Client: The target is a BRO domain-containing protein: MNTRIESWLGHEIRFVEEIPGEWWAVATDVTKALGIRNAAQAINGNTRSKSKGLPGSQKGVCKLATPGGLQDVLVVNEPGIYRLIFRSNKSEAEDFQDWVFEIIKTLRQSTGLEGFQVFRMLDKKKNAPNSHPITD

The starting nanobody, numbered sequentially along its chain, is: EVKLVESGGGLVQPGGSLRLSCAASGSISTIVNMGWYRQTPGKQRDLVADISTSGSTSYGDSVKGRFTISRDNTKNTVYLQMNSLKPEDTAVYYCYGLNTRLIAYWGQGTQVTVSS

In silico complex, binder last:
């Protein structure tokens, strides 16, 4: 099991690679780095605040060494990290969101879809390379 | 310290149903989520279902629509209703709880076997 630590804005984020190429981050490290105050709500949801947590496919538990010994901690995968980034109010996270929006717009333009056809981007199976482009 | 005790496992035929229970005791005021993971030999534990104290739920993709998690906050107990069981659901089912720091605590596990 490979581990790495990334530093972002003075926050350390612990990563675990259990399958080659699949990195999972310690959930509390991600929420702290992103300034998300209620980690449990962000990850698991809260019906009273209308907060949906992460889908079950984006969470897991890994055993990690901590200053207090080995602990089983909640981890999130790459899609889970992106979901948390979009929940953050930090300006740097919002800059990332804006950059992603421009990437998506550029991708839409390259497929031939017009801006009024943005909802066709949500059909990823039909928008794969060599799928149904717009003919207008 | 948090103690989690599972019950309700056993042998069932394909298409059948089981209901698992997990009761929490001890320092339970810090527990913000409870649920189940399952493990087959040679594989890692996979999330089956979890539920927050407010009732928000998550499910593993392979059990959506067949399993339902529920919670009785007055008994600090969660239930997993497992319907339309398949041989691939055969596993040891571990109750787990998460505290406010998202550290997991585990029960002892209960065997569920789905076979003719």
């Amino acid at each position: 099991m490979n581990t790495r630590i990334e530093s972002w804005l003075g926050h350390e984020i612990r990563f675990v690679e259990e399958i080659p190429g699949e990195w999972w981050a310690v959930a509390t490290d991600v929420t702290k780095a992103l300034g998300i105050r209620n980690a449990a709500q962000a990850i698991n949801g809260n019906t009273r605040s209308k907060s949906k947590g992460l889908p079950g496919s984006q969470k897991g538990v890994c055993k990690l060494a901590t200053p207090g010994g080995l602990q089983d901690v909640l981890v999130v995968n790459e899609p889970g990290i992106y979901r948390l980034i979009f929940r953050s109010n930090k300006s740097e996270a919002e800059d990332f969101q804006d950059w992603v929006f421009e990437i998506i717009k550029t991708l839409r333009q390259s497929t031939g879809l017009e801006g009024f056809q943005v909802f066709r981007m949500l059909d990823k199976k039909k928008n794969a390379p060599n799928s149904h482009p717009i003919t207008d | 310290e948090v103690k989690l005790v599972e019950s309700g496992g056993g042998l069932v035929q394909p298409g059948g149903s089981l209901r698992l229970s997990c009761a929490a005791s001890g320092s339970i005021s810090t527990i913000v989520n409870m649920g189940w993971y399952r493990q087959t030999p040679g594989k890692q534990r996979d999330l089956v279902a979890d539920i927050s104290t407010s009732g928000s739920t998550s499910y593993g993709d392979s059990v959506k629509g067949r399993f339902t998690i529920s919670r009785d906050n007055t008994k600090n107990t969660v239930y997993l209703q497992m319907n339309s069981l398949k041989p691939e659901d055969t596993a040891v089912y571990y109750c787990y709880g998460l505290n406010t720091r998202l550290i997991a605590y585990w029960g002892q596990g209960t065997q569920v076997t789905v076979s003719s």

Consultant: All structures and binding effects here are computed estimates that only experiments could confirm.

Client: What happens with S54Q in the nanobody's CDR2 and A104N in its CDR3?

Consultant: The pair is predicted to destabilize the complex severely, so the starting design remains the current lead. S54 normally hydrogen-bonds with target T47, while A104 rests against target V61 and D72, pairing backbones with D72. Larger side chains may crowd these spots, but the mutant has no reliable modelled placement, and either mutation could be responsible.

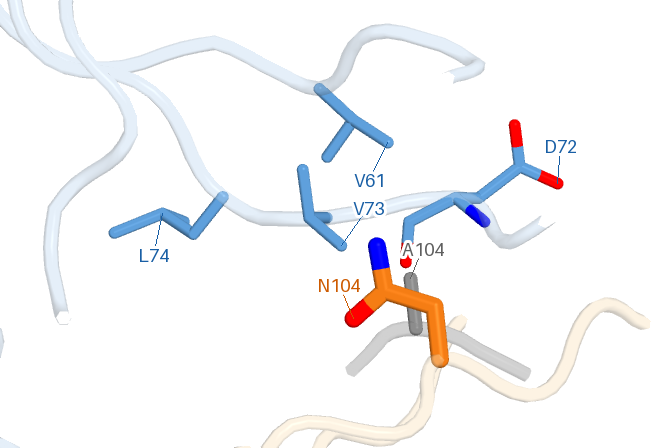
A104N is overlaid on the earlier pose near target V61 and D72, with the old side chain gray, the new one orange and target residues blue. The close-ups each come from a single predicted structure, whose polar contacts are dashed; the text counts only contacts that most of the models share.

Client: How about S52T in CDR2 with R101D in CDR3?

Consultant: These are predicted to stabilize the complex, and both enter the current lead. S52 only grazes target N44 and G45, whereas threonine, with its extra methyl, settles against N44. Position 101 just brushes target T28 with either charge. Elsewhere, binder W106 gains packing with target D72 and binder V32 loses target A40. The threonine contact is a plausible cause, though its effect isn't isolated.

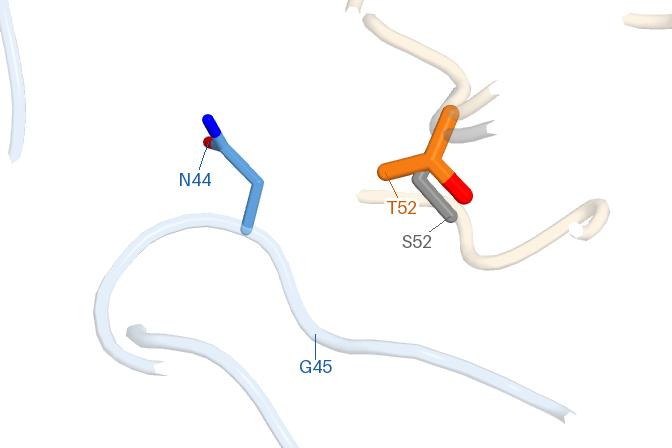
S52T is shown beside target N44 and G45.

Client: And S56D in CDR2 with L98I in CDR3?

Consultant: A large destabilization of the complex is predicted, with no dependable binding arrangement. In the current lead, S56 hydrogen-bonds to the backbone of target N44, and L98 lies against target L74. Aspartate cannot donate that bond and isoleucine branches closer to the backbone, so either might fit poorly.

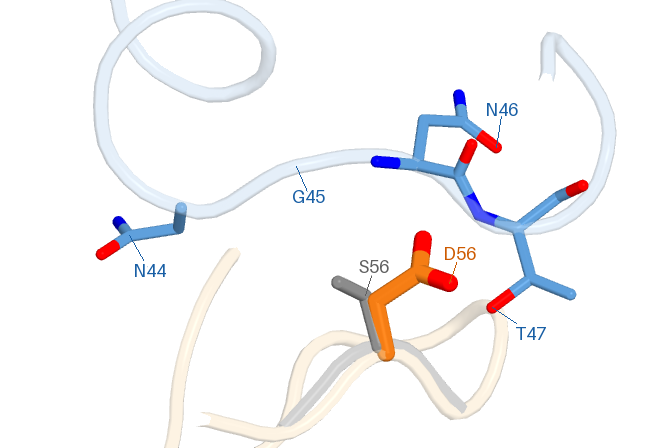
S56D is overlaid on the earlier pose near target N44 through T47.

Client: What does I103N do in CDR3?

Consultant: It is predicted to destabilize the complex. Isoleucine leans on target Q71, while asparagine only skims Q71, D72 and V73. This suggests the position prefers a nonpolar side chain to a polar one that finds no hydrogen-bond partner.

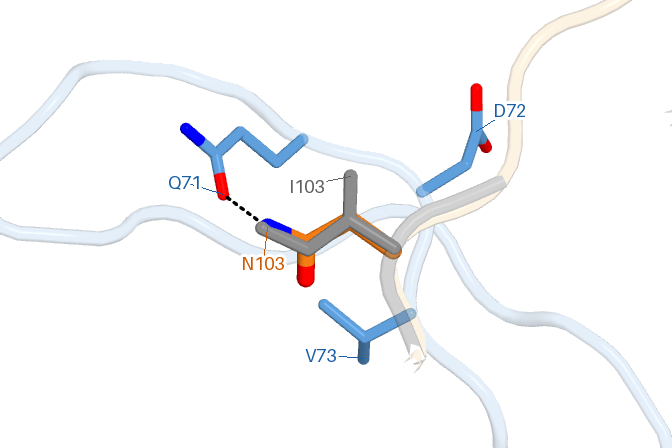
I103N is shown with target Q71, D72 and V73.

Client: What about N33V in CDR1?

Consultant: Valine is predicted to stabilize the complex and joins the current lead. N33 both touches and hydrogen-bonds to target N44, and V33 keeps only the packing. That bond is evidently dispensable in the model, perhaps because it barely repays the cost of stripping water from asparagine.

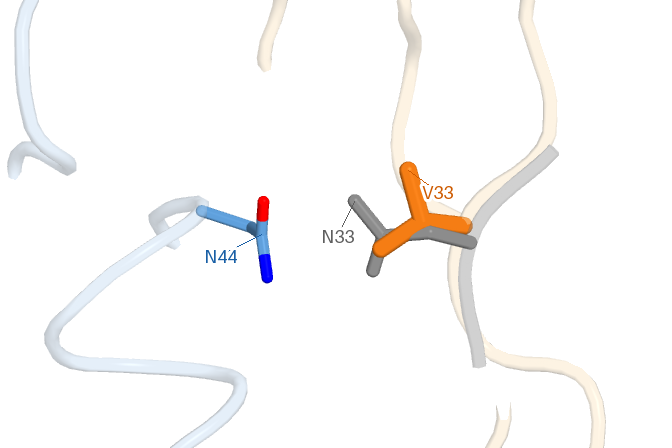
N33V is shown next to target N44.

Client: Suppose CDR2 takes S56Y and Y59W.

Consultant: Together they are predicted to stabilize the complex, so both carry forward. Y56 gives up serine's bond to the backbone of target N44 but spreads across N44, G45, N46, T47, K52 and G53, hydrogen-bonding to the G53 backbone. A flat ring with a polar tip suits such a loop surface. Binder position 59 hardly reaches target G56 before or after, making Y56 the likelier contributor, though that is an inference.

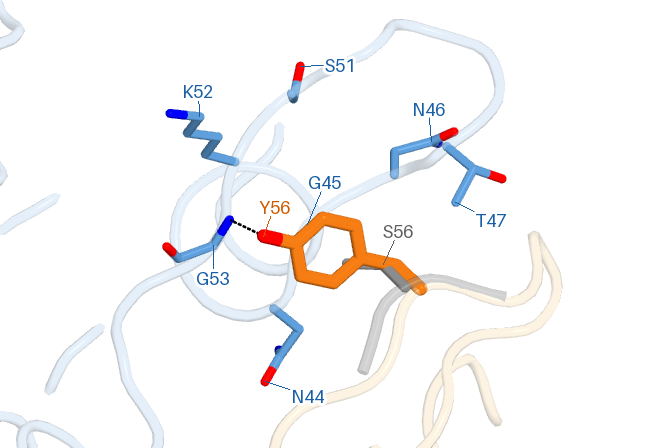
S56Y is shown with target N44 through T47 and S51 through G53.

Client: How does Y56L with S58T, both in CDR2, compare?

Consultant: This mutant is predicted to destabilize the complex relative to the current lead. Of tyrosine's contacts, leucine retains only target G45 and T47, and the bond to G53 disappears. T58 preserves serine's hydrogen bond to target K59 and adds packing there, so the reduced coverage at 56 seems the more probable cause.

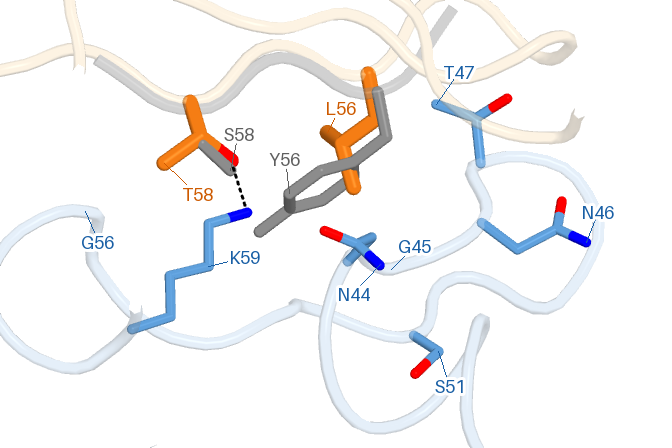
Y56L and S58T are shown near target G45, T47 and K59.

Client: And Y56W with S58R at those same positions?

Consultant: The prediction is a sharply destabilized complex whose geometry is uncertain. Tryptophan lacks the hydroxyl that Y56 offers the loop around target G53. Arginine replaces a small hydrogen-bond partner of target K59 with a long side chain of like charge. Either could do harm.

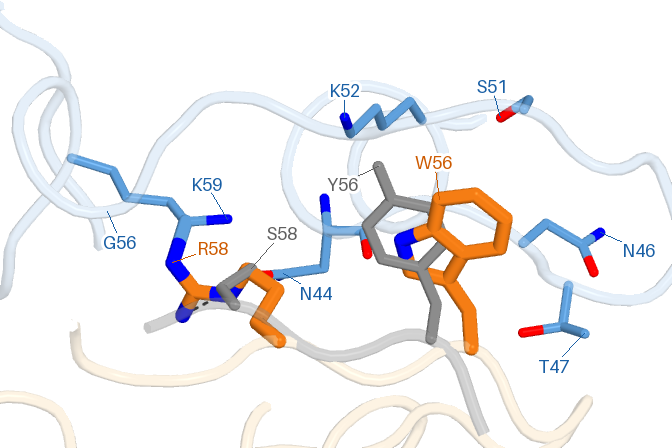
Y56W and S58R are shown near target N44, T47, K52 and K59.

Client: What comes of G55E in CDR2 and L98F in CDR3?

Consultant: They are predicted to destabilize the complex. Position 55 stays at the fringe of target T47. F98 keeps leucine's contact with target L74 and also reaches V61, but binder A104 loses V61. The ring may displace its neighbour, or the CDR2 turn may need glycine's flexibility.

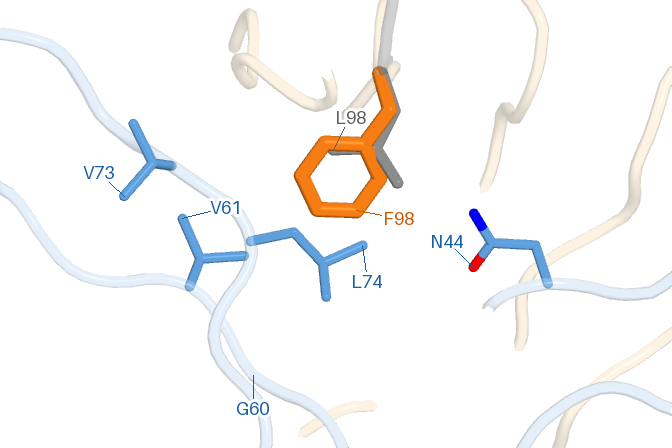
L98F is shown near target V61 and L74.

Client: What about A104S alone, in CDR3?

Consultant: That small change is predicted to destabilize the complex greatly. Serine forms a hydrogen bond to the backbone of target D72, but alanine's backbone pairing with D72 and its packing against V61 and D72 are gone. Binder S54 gains some contact with target T47. The likely lesson is that a new polar bond cannot replace a snug methyl and a well-aligned backbone.

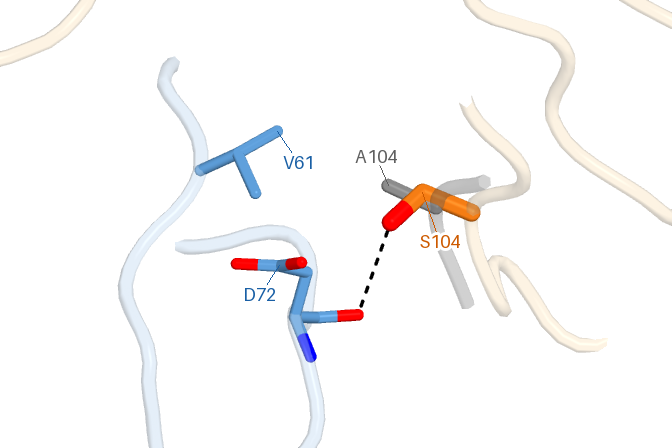
A104S is shown with target V61 and D72.

Client: And S58E in CDR2 with A104I in CDR3?

Consultant: Strong destabilization of the complex is predicted, and no trustworthy pose emerges. Glutamate might seem a natural replacement for S58 beside target K59, but binder D50 already pairs with that lysine. Isoleucine is nonpolar like alanine, yet may be too bulky against target V61 and D72. The two effects can't be separated.

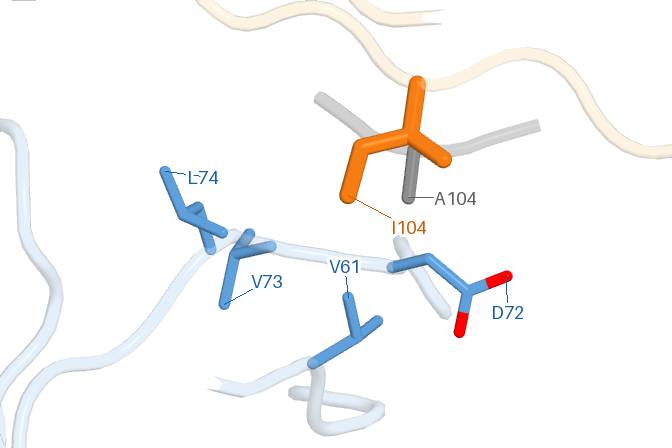
A104I is shown near target V61 and D72.

Client: What if W59Y restores the CDR2 tyrosine, alongside L102I in CDR3?

Consultant: The combination is predicted to destabilize the complex substantially. L102 nestles among target T28, A39, A40, I43 and L74, pairing backbones with L74. Isoleucine loses A39, I43 and that pairing, and binder A104 lets go of target V61 and D72. Position 59 remains peripheral, although binder Y37 gains a bond to target V61 and binder L47 meets target K59. Branching near the backbone at 102 may pull CDR3 away from the target's strand.

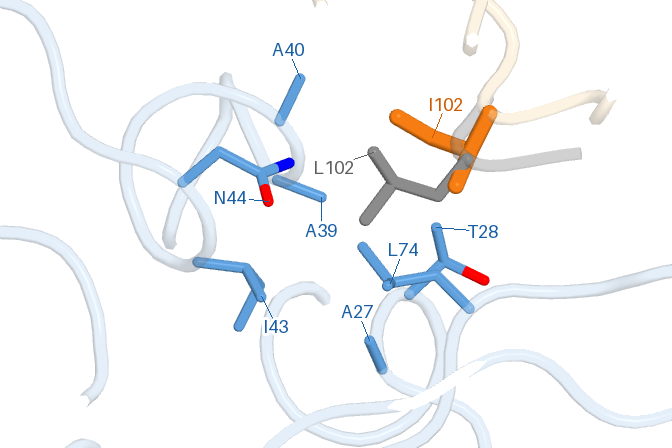
L102I is shown among target T28, A39, A40, I43 and L74.

Client: How does I103P in CDR3 fare?

Consultant: Proline is predicted to destabilize the complex heavily, leaving its arrangement unresolved. In the current lead, I103 only brushes target Q71 and D72, so lost side-chain contact explains little. However, its neighbours L102 and A104 both pair backbones with the target, and proline's ring probably distorts that stretch.

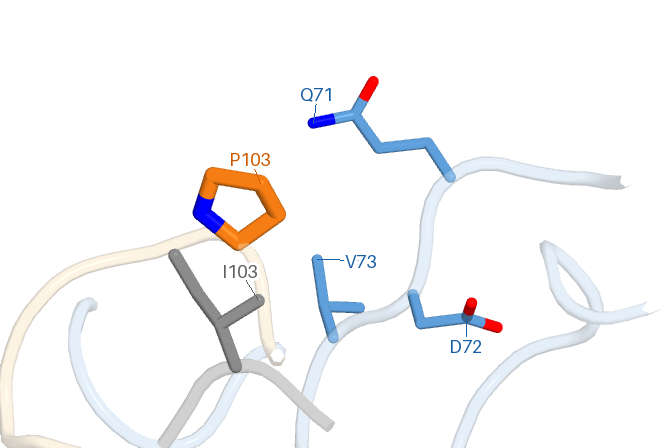
I103P is shown beside target Q71, D72 and V73.

Client: What about D50N in CDR2?

Consultant: Here the complex is predicted to be greatly destabilized. D50 forms a salt bridge with target K59, whereas asparagine makes only glancing contact with K59 and N44. Since the two side chains are nearly the same shape, the negative charge appears to be what matters.

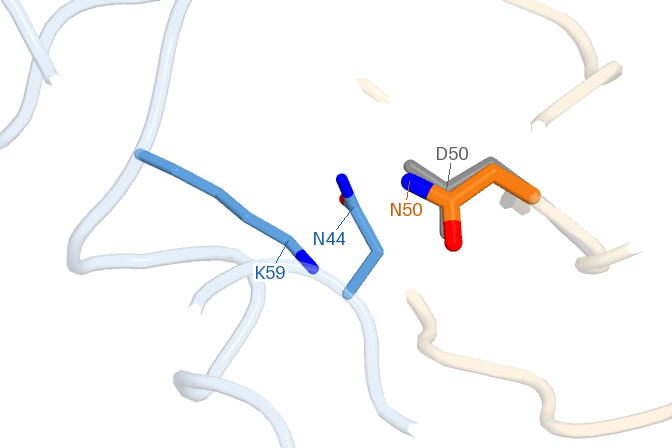
D50N is shown with target N44 and K59.

Client: And L98A with I103L, both in CDR3?

Consultant: The predicted stability of the complex is essentially unchanged, so the current lead stays. Alanine largely surrenders L98's contact with target L74, and L103, like isoleucine, just skims the strand around target D72. Binder Y56 also loses target N44. Leucine at 98 thus seems nonessential, unless the change at 103 compensates.

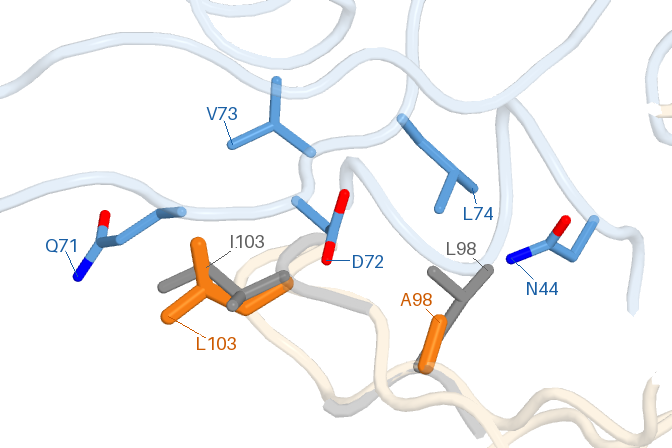
I103L and L98A are shown near target Q71 through L74.

Client: What do L98P and L102N do in CDR3?

Consultant: They are predicted to destabilize the complex by a wide margin. P98 still touches target L74. N102 keeps the backbone pairing and adds hydrogen bonds to target T28 and L74, but loses A39, A40 and I43. New contacts elsewhere, including binder V32 with target A40, don't make up for the changes. A polar amide probably suits this largely nonpolar pocket poorly, and proline may also strain the loop.

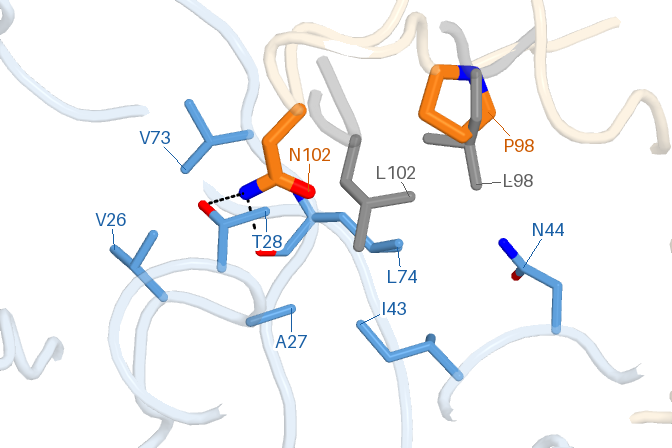
L102N and L98P are shown near target T28, I43 and L74.

Client: How about G55T in CDR2 with L102V in CDR3?

Consultant: The prediction has them destabilizing the complex. Valine keeps the backbone pairing and most of leucine's contacts but falls short of target I43. Position 55 still scarcely meets target T47, and binder Q44 picks up target I19. An underfilled pocket is a reasonable explanation, though losing glycine may contribute.

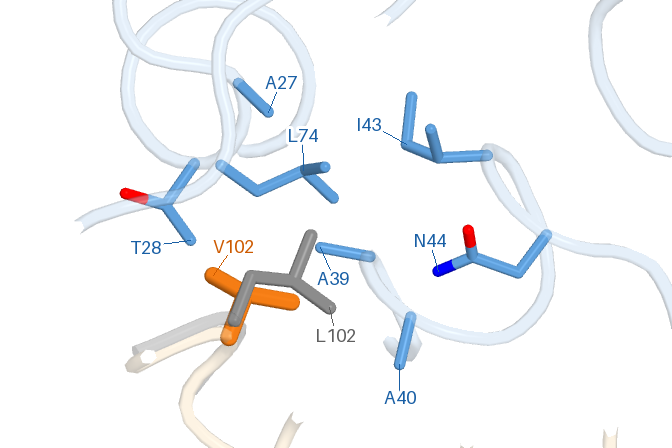
L102V is shown among target T28, A39, A40, I43 and L74.

Client: And S54L in CDR2 with A104G in CDR3?

Consultant: This pair is predicted to destabilize the complex drastically, with no reliable docking geometry. S54 sits against target N46 and R48 and hydrogen-bonds with T47, partly through a hydroxyl that leucine lacks. Glycine removes A104's methyl from beside target V61 and loosens the backbone that pairs with D72. Either loss might suffice.

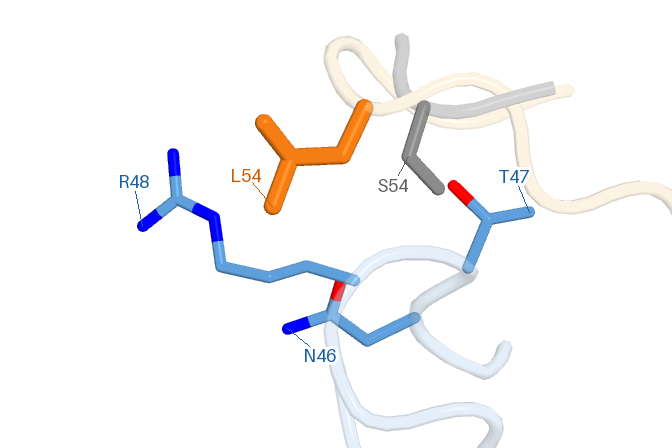
S54L is shown with target N46, T47 and R48.

Client: Which design comes out best overall?

Consultant: The one carrying N33V, S52T, S56Y, Y59W and R101D. It is predicted to form a far more stable complex than the starting nanobody, with a confidently modelled interface.

Its sequence is: EVKLVESGGGLVQPGGSLRLSCAASGSISTIVVMGWYRQTPGKQRDLVADITTSGYTSWGDSVKGRFTISRDNTKNTVYLQMNSLKPEDTAVYYCYGLNTDLIAYWGQGTQVTVSS

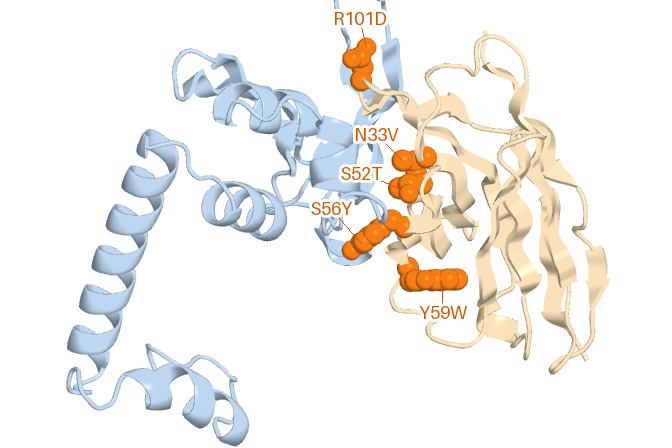
The final complex is shown with the target pale blue, the binder pale orange and the side chains that differ from the start as orange spheres.

Client: So what does this target want from a binder?

Consultant: The predictions favor a CDR3 that pairs backbones with target D72 and L74. That goes with leucine at binder position 102, reaching target I43, and alanine at 104, against target V61. Position 103 does best with a nonpolar residue such as isoleucine or leucine. Framework Y37 and W106 also cover target V61, while framework Q44 hydrogen-bonds to target E18.

In CDR2, they favor a negative charge at 50 for target K59, small serines at 54 and 58 for hydrogen bonds to target T47 and K59, and tyrosine at 56 across the target's loop. Binder V33 and T52 supply compact packing against target N44. W59 and D101 make little contact, and their individual value is unknown.

The clearest things to avoid are neutralizing D50, putting proline or asparagine at 103, and putting serine at 104. Every mutant replacing binder S54, G55, S58 or L102 also has lower predicted stability, though each includes a second mutation. Above all, the predictions discourage trading close nonpolar fit and backbone pairing in CDR3 for extra side-chain hydrogen bonds.